Scientist: The target is a DUF2188 domain-containing protein from Halieaceae.

Target sequence: MTDVYVVRNQLGHYWGKGKAWADGSDPRSVARFRHEDEAVNTLFELSSRDIELRGEVLAVTLSERGEPQVTPSDHPLPQEPEEDDEDAAAASGEDALSS

Starting nanobody, numbered sequentially along the chain: QVQLQESGGGLVQAGGSLRLSCAASGNTSSAYRWGWYRQAPGKEREFVASIKSDGSIEYADSVKGRFTISRDNAKNTVYLQMNSLKPEDTAVYYCAVIFEFPTPNPGYRLYWGQGTQVTVSS

Folding the sequences together gives this model.
């Protein structure tokens, strides 16, 4: 049993362990669910707060290191509103994610 | 693509009843879970009822005993029977369905309807 479930939105971003969307470039940041019902419930909960969300639940396999094998998105994450700046910094999104 | 069409909304006096329908059409697949949600002005969309492919049913506490969800698999249609309606049930009611797509990329996709207005006057 090596499949887990992840939640992906219309931009190809994945729901992350930090309760924010991640672009999938670091699989450690992606929330994973053992059971599809958990992931489906999460998708509905997210959709109740974001009417524009077009999401899906995907079954993915774990890598040899135990991380979900996801495809990183081409779309950039939204810039963090907390400290707007002219460039770049928000794009690094290097959150402390493992839990 | 999948399209959902809700019907059966309208204006009704408190204590009355309405029956909502939601039919899925287009490139449909195996329905994993049907749901009804509602959104009142100025509020977030909230869960009302769901029915899964195995027949299990869930209701929000605010509607238990008054609303009944059911489905007709042959028609790709889900229903919500709403009895003993109260003014606080006034909202736009949305149908949702999750279809299971087994191959080539297995997964579950969520589709929403456009909503139908239910107005309960006191």
């Amino acid at each position: 049993m090596t499949d887990v479930y992840v939640v992906r939105n219309q931009l190809g971003h994945y729901w992350g362990k930090g309760k924010a969307w991640a672009d999938g470039s670091d699989p450690r940041s992606v929330a994973r669910f053992r059971h599809e019902d958990e992931a489906v419930n999460t998708l509905f909960e997210l959709s109740s707060r974001d009417i524009e969300l077009r999401g899906e639940v995907l079954a993915v396999t774990l890598s040899e290191r135990g991380e979900p094998q996801v495809t990183p998105s081409d779309h950039p994450l939204p810039q963090e509103p907390e400290e707007d700046d002219e460039d770049a910094a928000a794009a690094s999104g290097e959150d402390a994610l493992s839990s | 693509q999948v399209q959902l069409q809700e019907s059966g909304g309208g204006l009704v006096q408190a204590g009355g009843s309405l029956r909502l329908s939601c039919a899925a059409s287009g490139n449909t697949s195996s329905a994993y879970r049907w749901g009804w949600y509602r959104q009142a002005p100025g509020k977030e969309r909230e869960f009302v009822a769901s029915i899964k492919s195995d027949g299990s049913i869930e209701y929000a506490d605010s509607v238990k005993g008054r609303f009944t969800i059911s489905r007709d698999n042959a028609k790709n249609t889900v229903y919500l029977q709403m009895n003993s309606l109260k003014p606080e049930d006034t909202a736009v009611y949305y149908c949702a369905v999750i279809f299971e797509f087994p191959t080539p990329n297995p997964g579950y996709r969520l589709y929403w309807g456009q909503g139908t207005q239910v107005t309960v006057s006191s």

Nothing here is measured; structures and binding effects alike are computational predictions.

The first trial is K52W in CDR2, where the binder's Lys52 forms a salt bridge with the target's Asp37. What's it likely to do to binding?

Colleague: Likely enhance it, so this variant becomes the reference. Trp52 packs against the target's helical Val40 and Asn41. The salt bridge goes, as does a hydrogen bond from the binder's Tyr32 to Asp37, but covering that surface with a broad ring probably outweighs both.

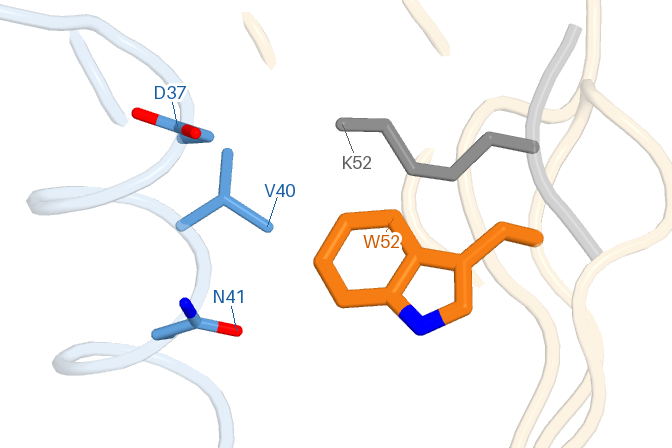
K52W beside the target's Asp37, Val40 and Asn41, with the old side chain gray, the new one orange and target residues blue. Only one of the repeated predictions is pictured each time, with dashes for its possible hydrogen bonds; the text counts only contacts that most of the models share.

Scientist: In CDR3, the binder's Arg109 makes a salt bridge with Glu56 on a target strand. Does predicted binding survive R109L intact?

Colleague: No, it weakens sharply, and no reliable binding arrangement emerges. Leucine has no charge to offer Glu56, which may be part of the reason. Arg109 stays.

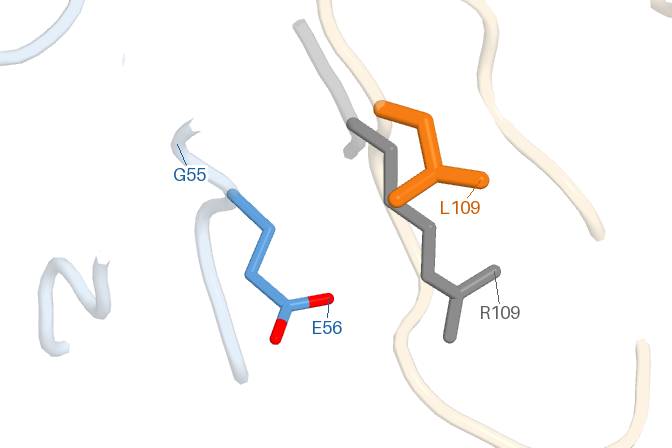
R109L with the target's Gly55 and Glu56.

Scientist: Next door, the binder's Leu110 rests on Leu43 and Phe44 of the target's helix. Tighter or looser binding after L110F?

Colleague: Much looser, by prediction, with the nanobody's placement now uncertain. Phenylalanine is hydrophobic too, so the trouble is probably shape: a rigid ring may not fit where branched leucine does.

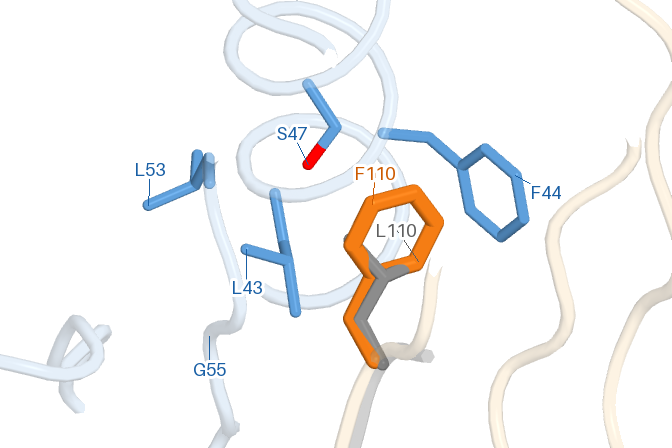
L110F laid onto the earlier design's pose, with the target's Leu43, Phe44 and Ser47.

Scientist: The binder's Glu100, in CDR3, has no lasting contact with the target. Would the E100K variant bind less well than the reference?

Colleague: No, it's predicted to bind better, and it becomes the reference. Lys100 makes no lasting contact either. Elsewhere, the binder's Tyr32 gains a hydrogen bond to the target's Glu36, its Glu44 a salt bridge with Arg49, and its Trp112 packing against Ser48. The target is acidic overall, so reversing a negative charge may help, though no direct contact explains the gain.

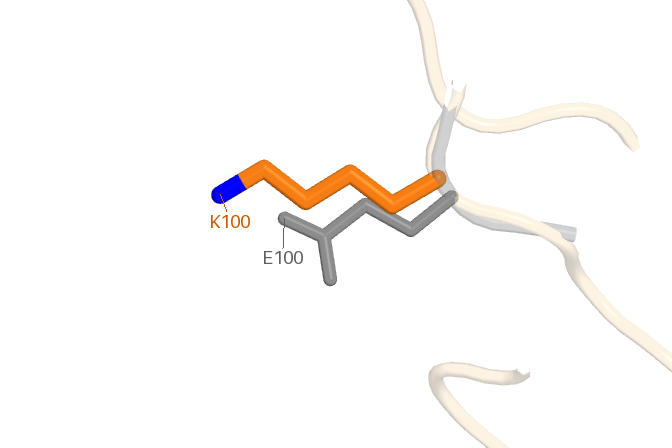
E100K, with no target residue close enough to be drawn.

Scientist: Now L110F comes on this new reference, where the binder's Leu110 still lies against the target's Leu43 and Phe44. What's it likely to do to binding?

Colleague: Likely diminish it greatly. Again there's no trustworthy model of the complex, so the apparent poor fit of the ring persists with Lys100 present.

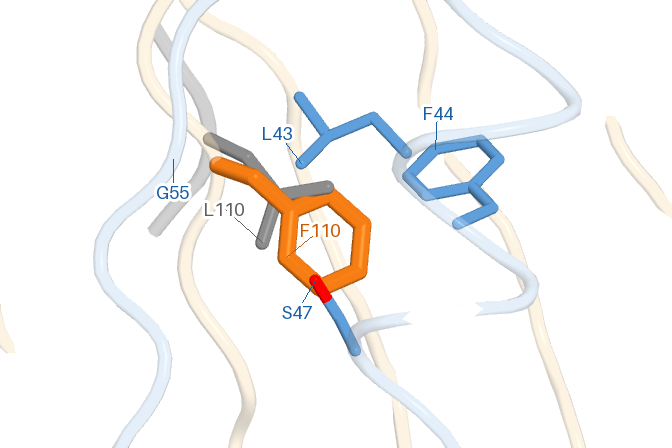
L110F with the target's Leu43, Phe44, Ser47 and Gly55.

Scientist: R109K keeps the positive charge at the binder position that pairs with the target's Glu56. Does binding survive intact?

Colleague: No, it's predicted to weaken drastically, leaving no dependable pose. Charge alone seems insufficient. Arginine reaches farther than lysine, and its flat guanidinium group can hydrogen-bond to both oxygens of a carboxylate, a geometry this site may need.

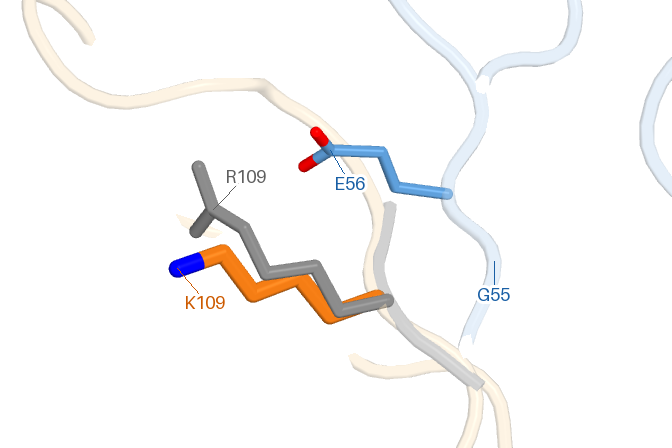
R109K with the target's Gly55 and Glu56.

Scientist: The binder's Gly107, in CDR3, only grazes the target's Val57 and Leu58. Tighter or looser after G107R?

Colleague: Looser, the prediction says. Arg107 forms a salt bridge with the target's Glu56 and packs against Leu58, while the binder's Tyr108 gains contact with the target's Tyr5. But Arg107 also sits near the target's Arg8, and the binder's Glu44 loses its salt bridge with Arg49. That repulsion and loss may outweigh the gains, so Gly107 stays.

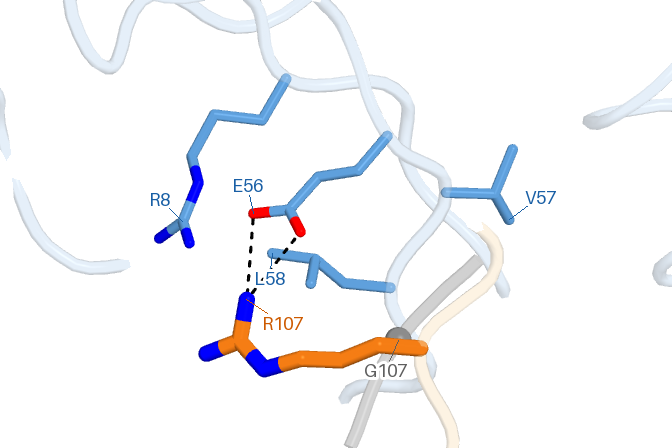
G107R with the target's Arg8, Glu56, Val57 and Leu58.

Scientist: At the base of CDR3, the binder's Ala96 touches the target's Phe44. Would the A96S variant bind less well than the reference?

Colleague: Yes, far less well in the prediction, which can't place the nanobody with confidence. Serine adds only a hydroxyl, but burying a polar group against a phenyl ring without a hydrogen-bond partner is probably costly.

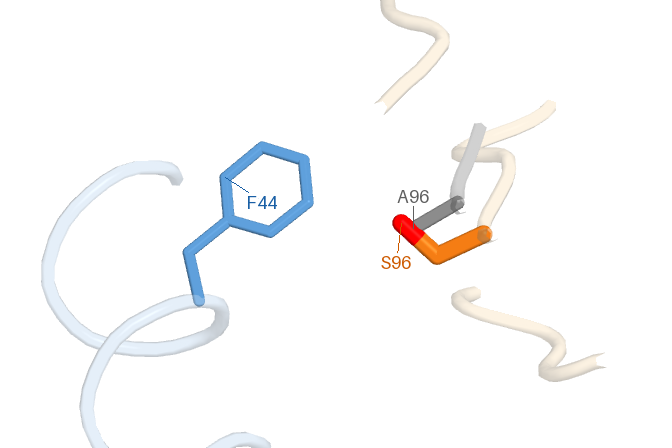
A96S with the target's Phe44.

Scientist: L110K puts a charge where the binder's leucine meets the target's Leu43 and Phe44. What's that likely to do to binding?

Colleague: Likely diminish it severely, with no convincing bound arrangement. Lysine would have to shed water against a hydrophobic patch. Taken with phenylalanine, this suggests the site needs both leucine's nonpolar character and its shape.

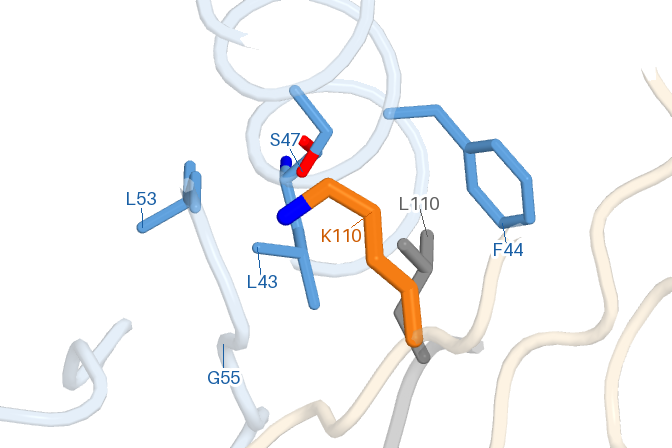
L110K laid onto the earlier design's pose, with the target's Leu43, Phe44 and Ser47.

Scientist: G107L replaces the binder's glycine that brushes the target's Val57 and Leu58. Does binding survive intact?

Colleague: Yes, intact: predicted binding is about the same, and the reference is unchanged. Leu107 leans on the target's Glu56 for no apparent gain. There seems to be room for a side chain here, which suggests arginine's problem is more than bulk.

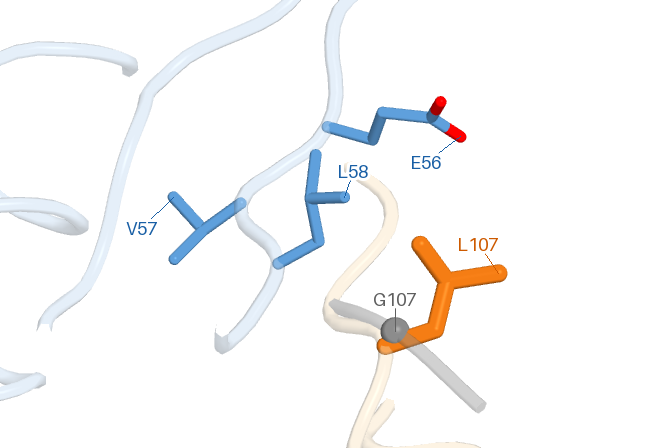
G107L with the target's Glu56, Val57 and Leu58.

Scientist: In CDR1, the binder's Arg33 lies against the target's Phe44. Tighter or looser after R33Y?

Colleague: Far looser, as modelled, and the pose is no longer reliable. Tyrosine might seem a natural partner for phenylalanine, but its stiff ring may be unable to follow the path of arginine's flexible chain.

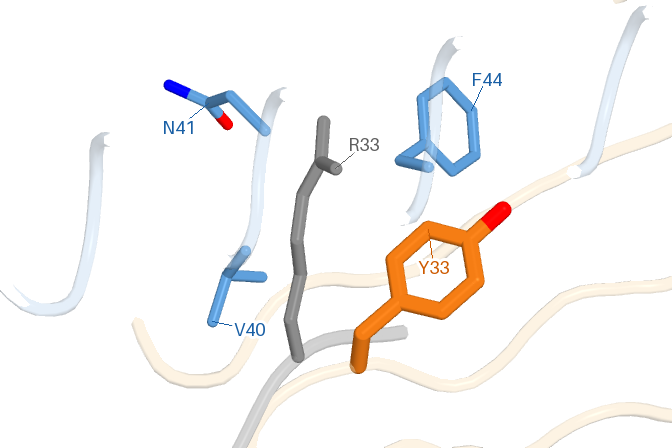
R33Y with the target's Val40, Asn41 and Phe44.

Scientist: Would R109N, at the binder's salt bridge to the target's Glu56, bind less well than the reference?

Colleague: Yes, much less well by prediction, with no clear docking position. Asparagine can donate hydrogen bonds, but it's short and neutral, so it probably can't stand in for arginine.

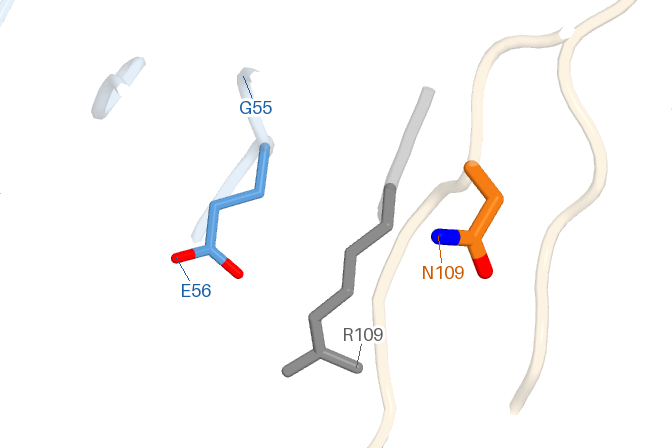
R109N with the target's Gly55 and Glu56.

Scientist: The binder's Tyr32, in CDR1, hydrogen-bonds to the target's Glu36 and packs against Glu36 and Val40. What's Y32N likely to do to binding?

Colleague: Likely diminish it a great deal; the complex can't be modelled confidently. Asparagine stays polar but presumably lacks both the ring's packing surface and the reach of its hydroxyl.

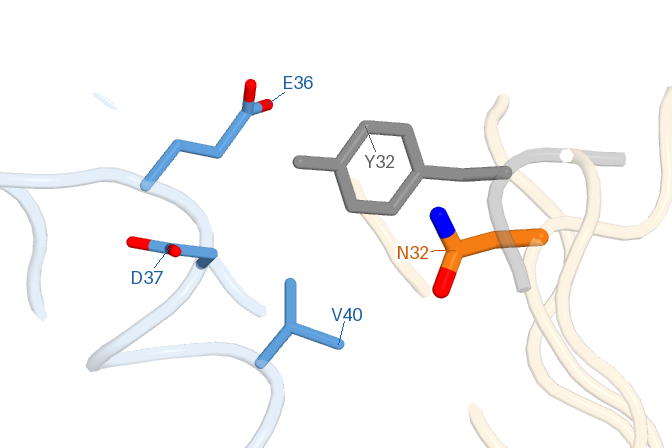
Y32N with the target's Glu36, Asp37 and Val40.

Scientist: In CDR3, the binder's Tyr108 hydrogen-bonds to the target's Glu36, packs against Val57 and makes a backbone-to-backbone hydrogen bond with that valine. Does binding survive Y108K intact?

Colleague: No, predicted binding falls steeply, with no credible pose. Lysine could in principle keep the backbone bond and attract Glu36, so the ring probably matters, perhaps by holding the loop against the target's strand.

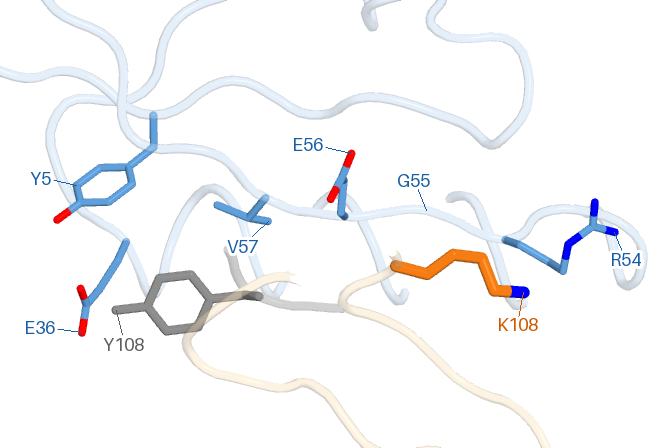
Y108K laid onto the earlier design's pose, with the target's Tyr5, Glu36 and Val57.

Scientist: R109Y puts an aromatic residue in place of the binder's arginine that pairs with the target's Glu56. Tighter or looser?

Colleague: Much looser in the prediction, and the placement is again uncertain. Tyrosine has length and a hydrogen-bond donor but no charge. Like leucine, lysine and asparagine, it lacks the combination of charge, reach and geometry that seems to suit Glu56.

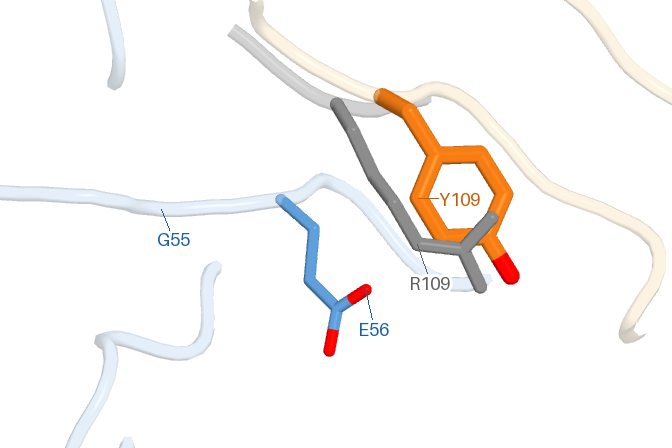
R109Y with the target's Gly55 and Glu56.

Scientist: The binder's Asp54, in CDR2, makes no consistent target contact. Would the D54Y variant bind less well than the reference?

Colleague: No, it's predicted to bind better, and it becomes the reference. Tyr54 hydrogen-bonds to the target's Asp37. The binder's Arg33 regains packing on Val40 and a hydrogen bond to Asn41, and its framework Tyr37 gains one to the target's Glu45, though its Tyr32 loses the bond to Glu36. Swapping a negative charge for a long hydrogen-bond donor plausibly suits this acidic stretch of helix.

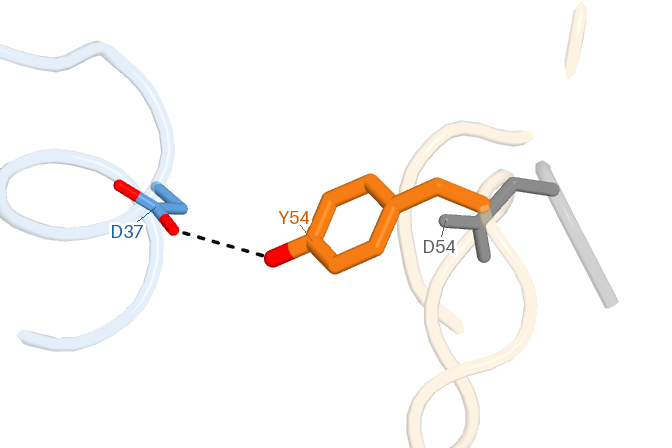
D54Y with the target's Asp37.

Scientist: The binder's Arg33 now packs against the target's Val40 and Phe44 and hydrogen-bonds to Asn41. What's R33L likely to do to binding?

Colleague: Likely diminish it, so Arg33 stays. Leu33 keeps both packing contacts but can't bond to Asn41, although the binder's Trp52 picks up packing there. Hydrogen bonds from the binder's Tyr37 to the target's Glu45, and from its Trp112 to Ser47, also disappear. Leucine seems to fit where tyrosine may not, but arginine supplies both packing and a polar tip.

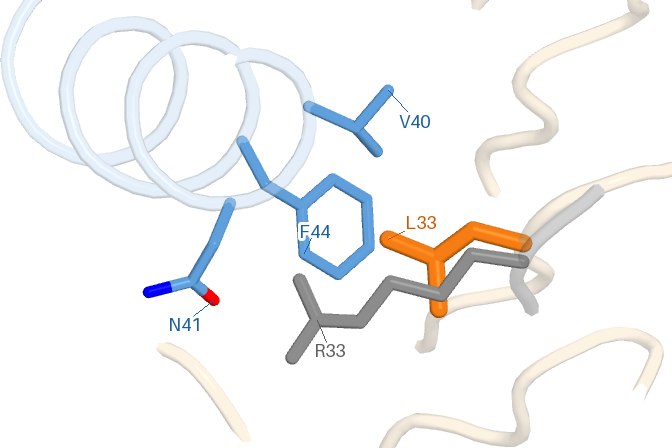
R33L with the target's Val40, Asn41 and Phe44.

Scientist: In CDR3, the binder's Ile98 sits against the target's Val40 and Phe44. Does binding survive I98R intact?

Colleague: No, it's predicted to weaken greatly, with no well-defined complex. Arginine probably forces a long, charged side chain into a snug nonpolar spot, whatever the target's overall acidity.

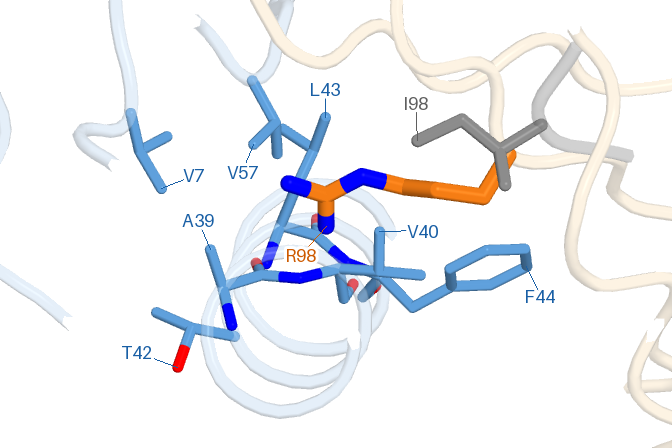
I98R laid onto the earlier design's pose, with the target's Val40, Leu43 and Phe44.

Scientist: Which design comes out best overall?

Colleague: The one carrying K52W, E100K and D54Y. It's predicted to bind far better than the start, with a confidently modelled interface.

Final sequence: QVQLQESGGGLVQAGGSLRLSCAASGNTSSAYRWGWYRQAPGKEREFVASIWSYGSIEYADSVKGRFTISRDNAKNTVYLQMNSLKPEDTAVYYCAVIFKFPTPNPGYRLYWGQGTQVTVSS

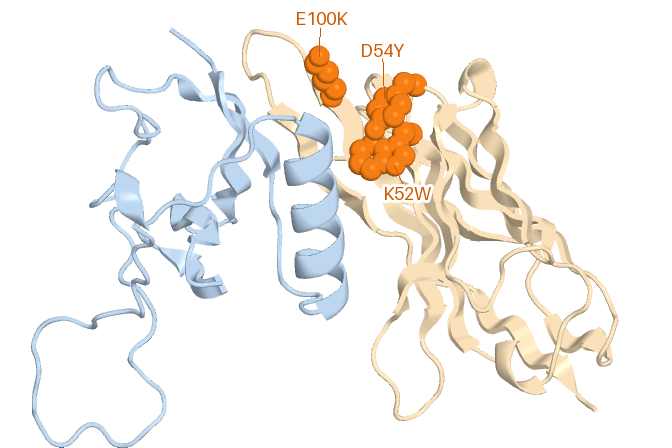
The whole final complex, with the target pale blue, the binder pale orange and side chains that differ from the start as orange spheres.

Scientist: So what does this target want from a binder?

Colleague: The predictions favor close, nonpolar packing on the target's Val40, Leu43 and Phe44, supplied by the binder's small Ala96 and branched Ile98 and Leu110. The binder's Arg33 covers the same patch while hydrogen-bonding to Asn41. Along the target's strand, they favor the binder's Tyr108 against Val57, and specifically arginine at 109 for Glu56.

Around the target's Glu36, Asp37 and Val40, they favor aromatics: the binder's Tyr32, Trp52 and hydrogen-bonding Tyr54. Lysine is preferred to glutamate at binder position 100, despite no lasting contact. The framework's Tyr37, Glu44, Arg45 and Trp112 meet the target from Phe44 to Arg49, though no trial replaces them.

The predictions argue against polar or charged groups at binder positions 96, 98 and 110, rings at 33 or 110, giving up the tyrosines at 32 or 108, and arginine at 107, near the target's Arg8. Here the predicted gains all come from replacing charged residues around the edge while leaving the hydrophobic core alone.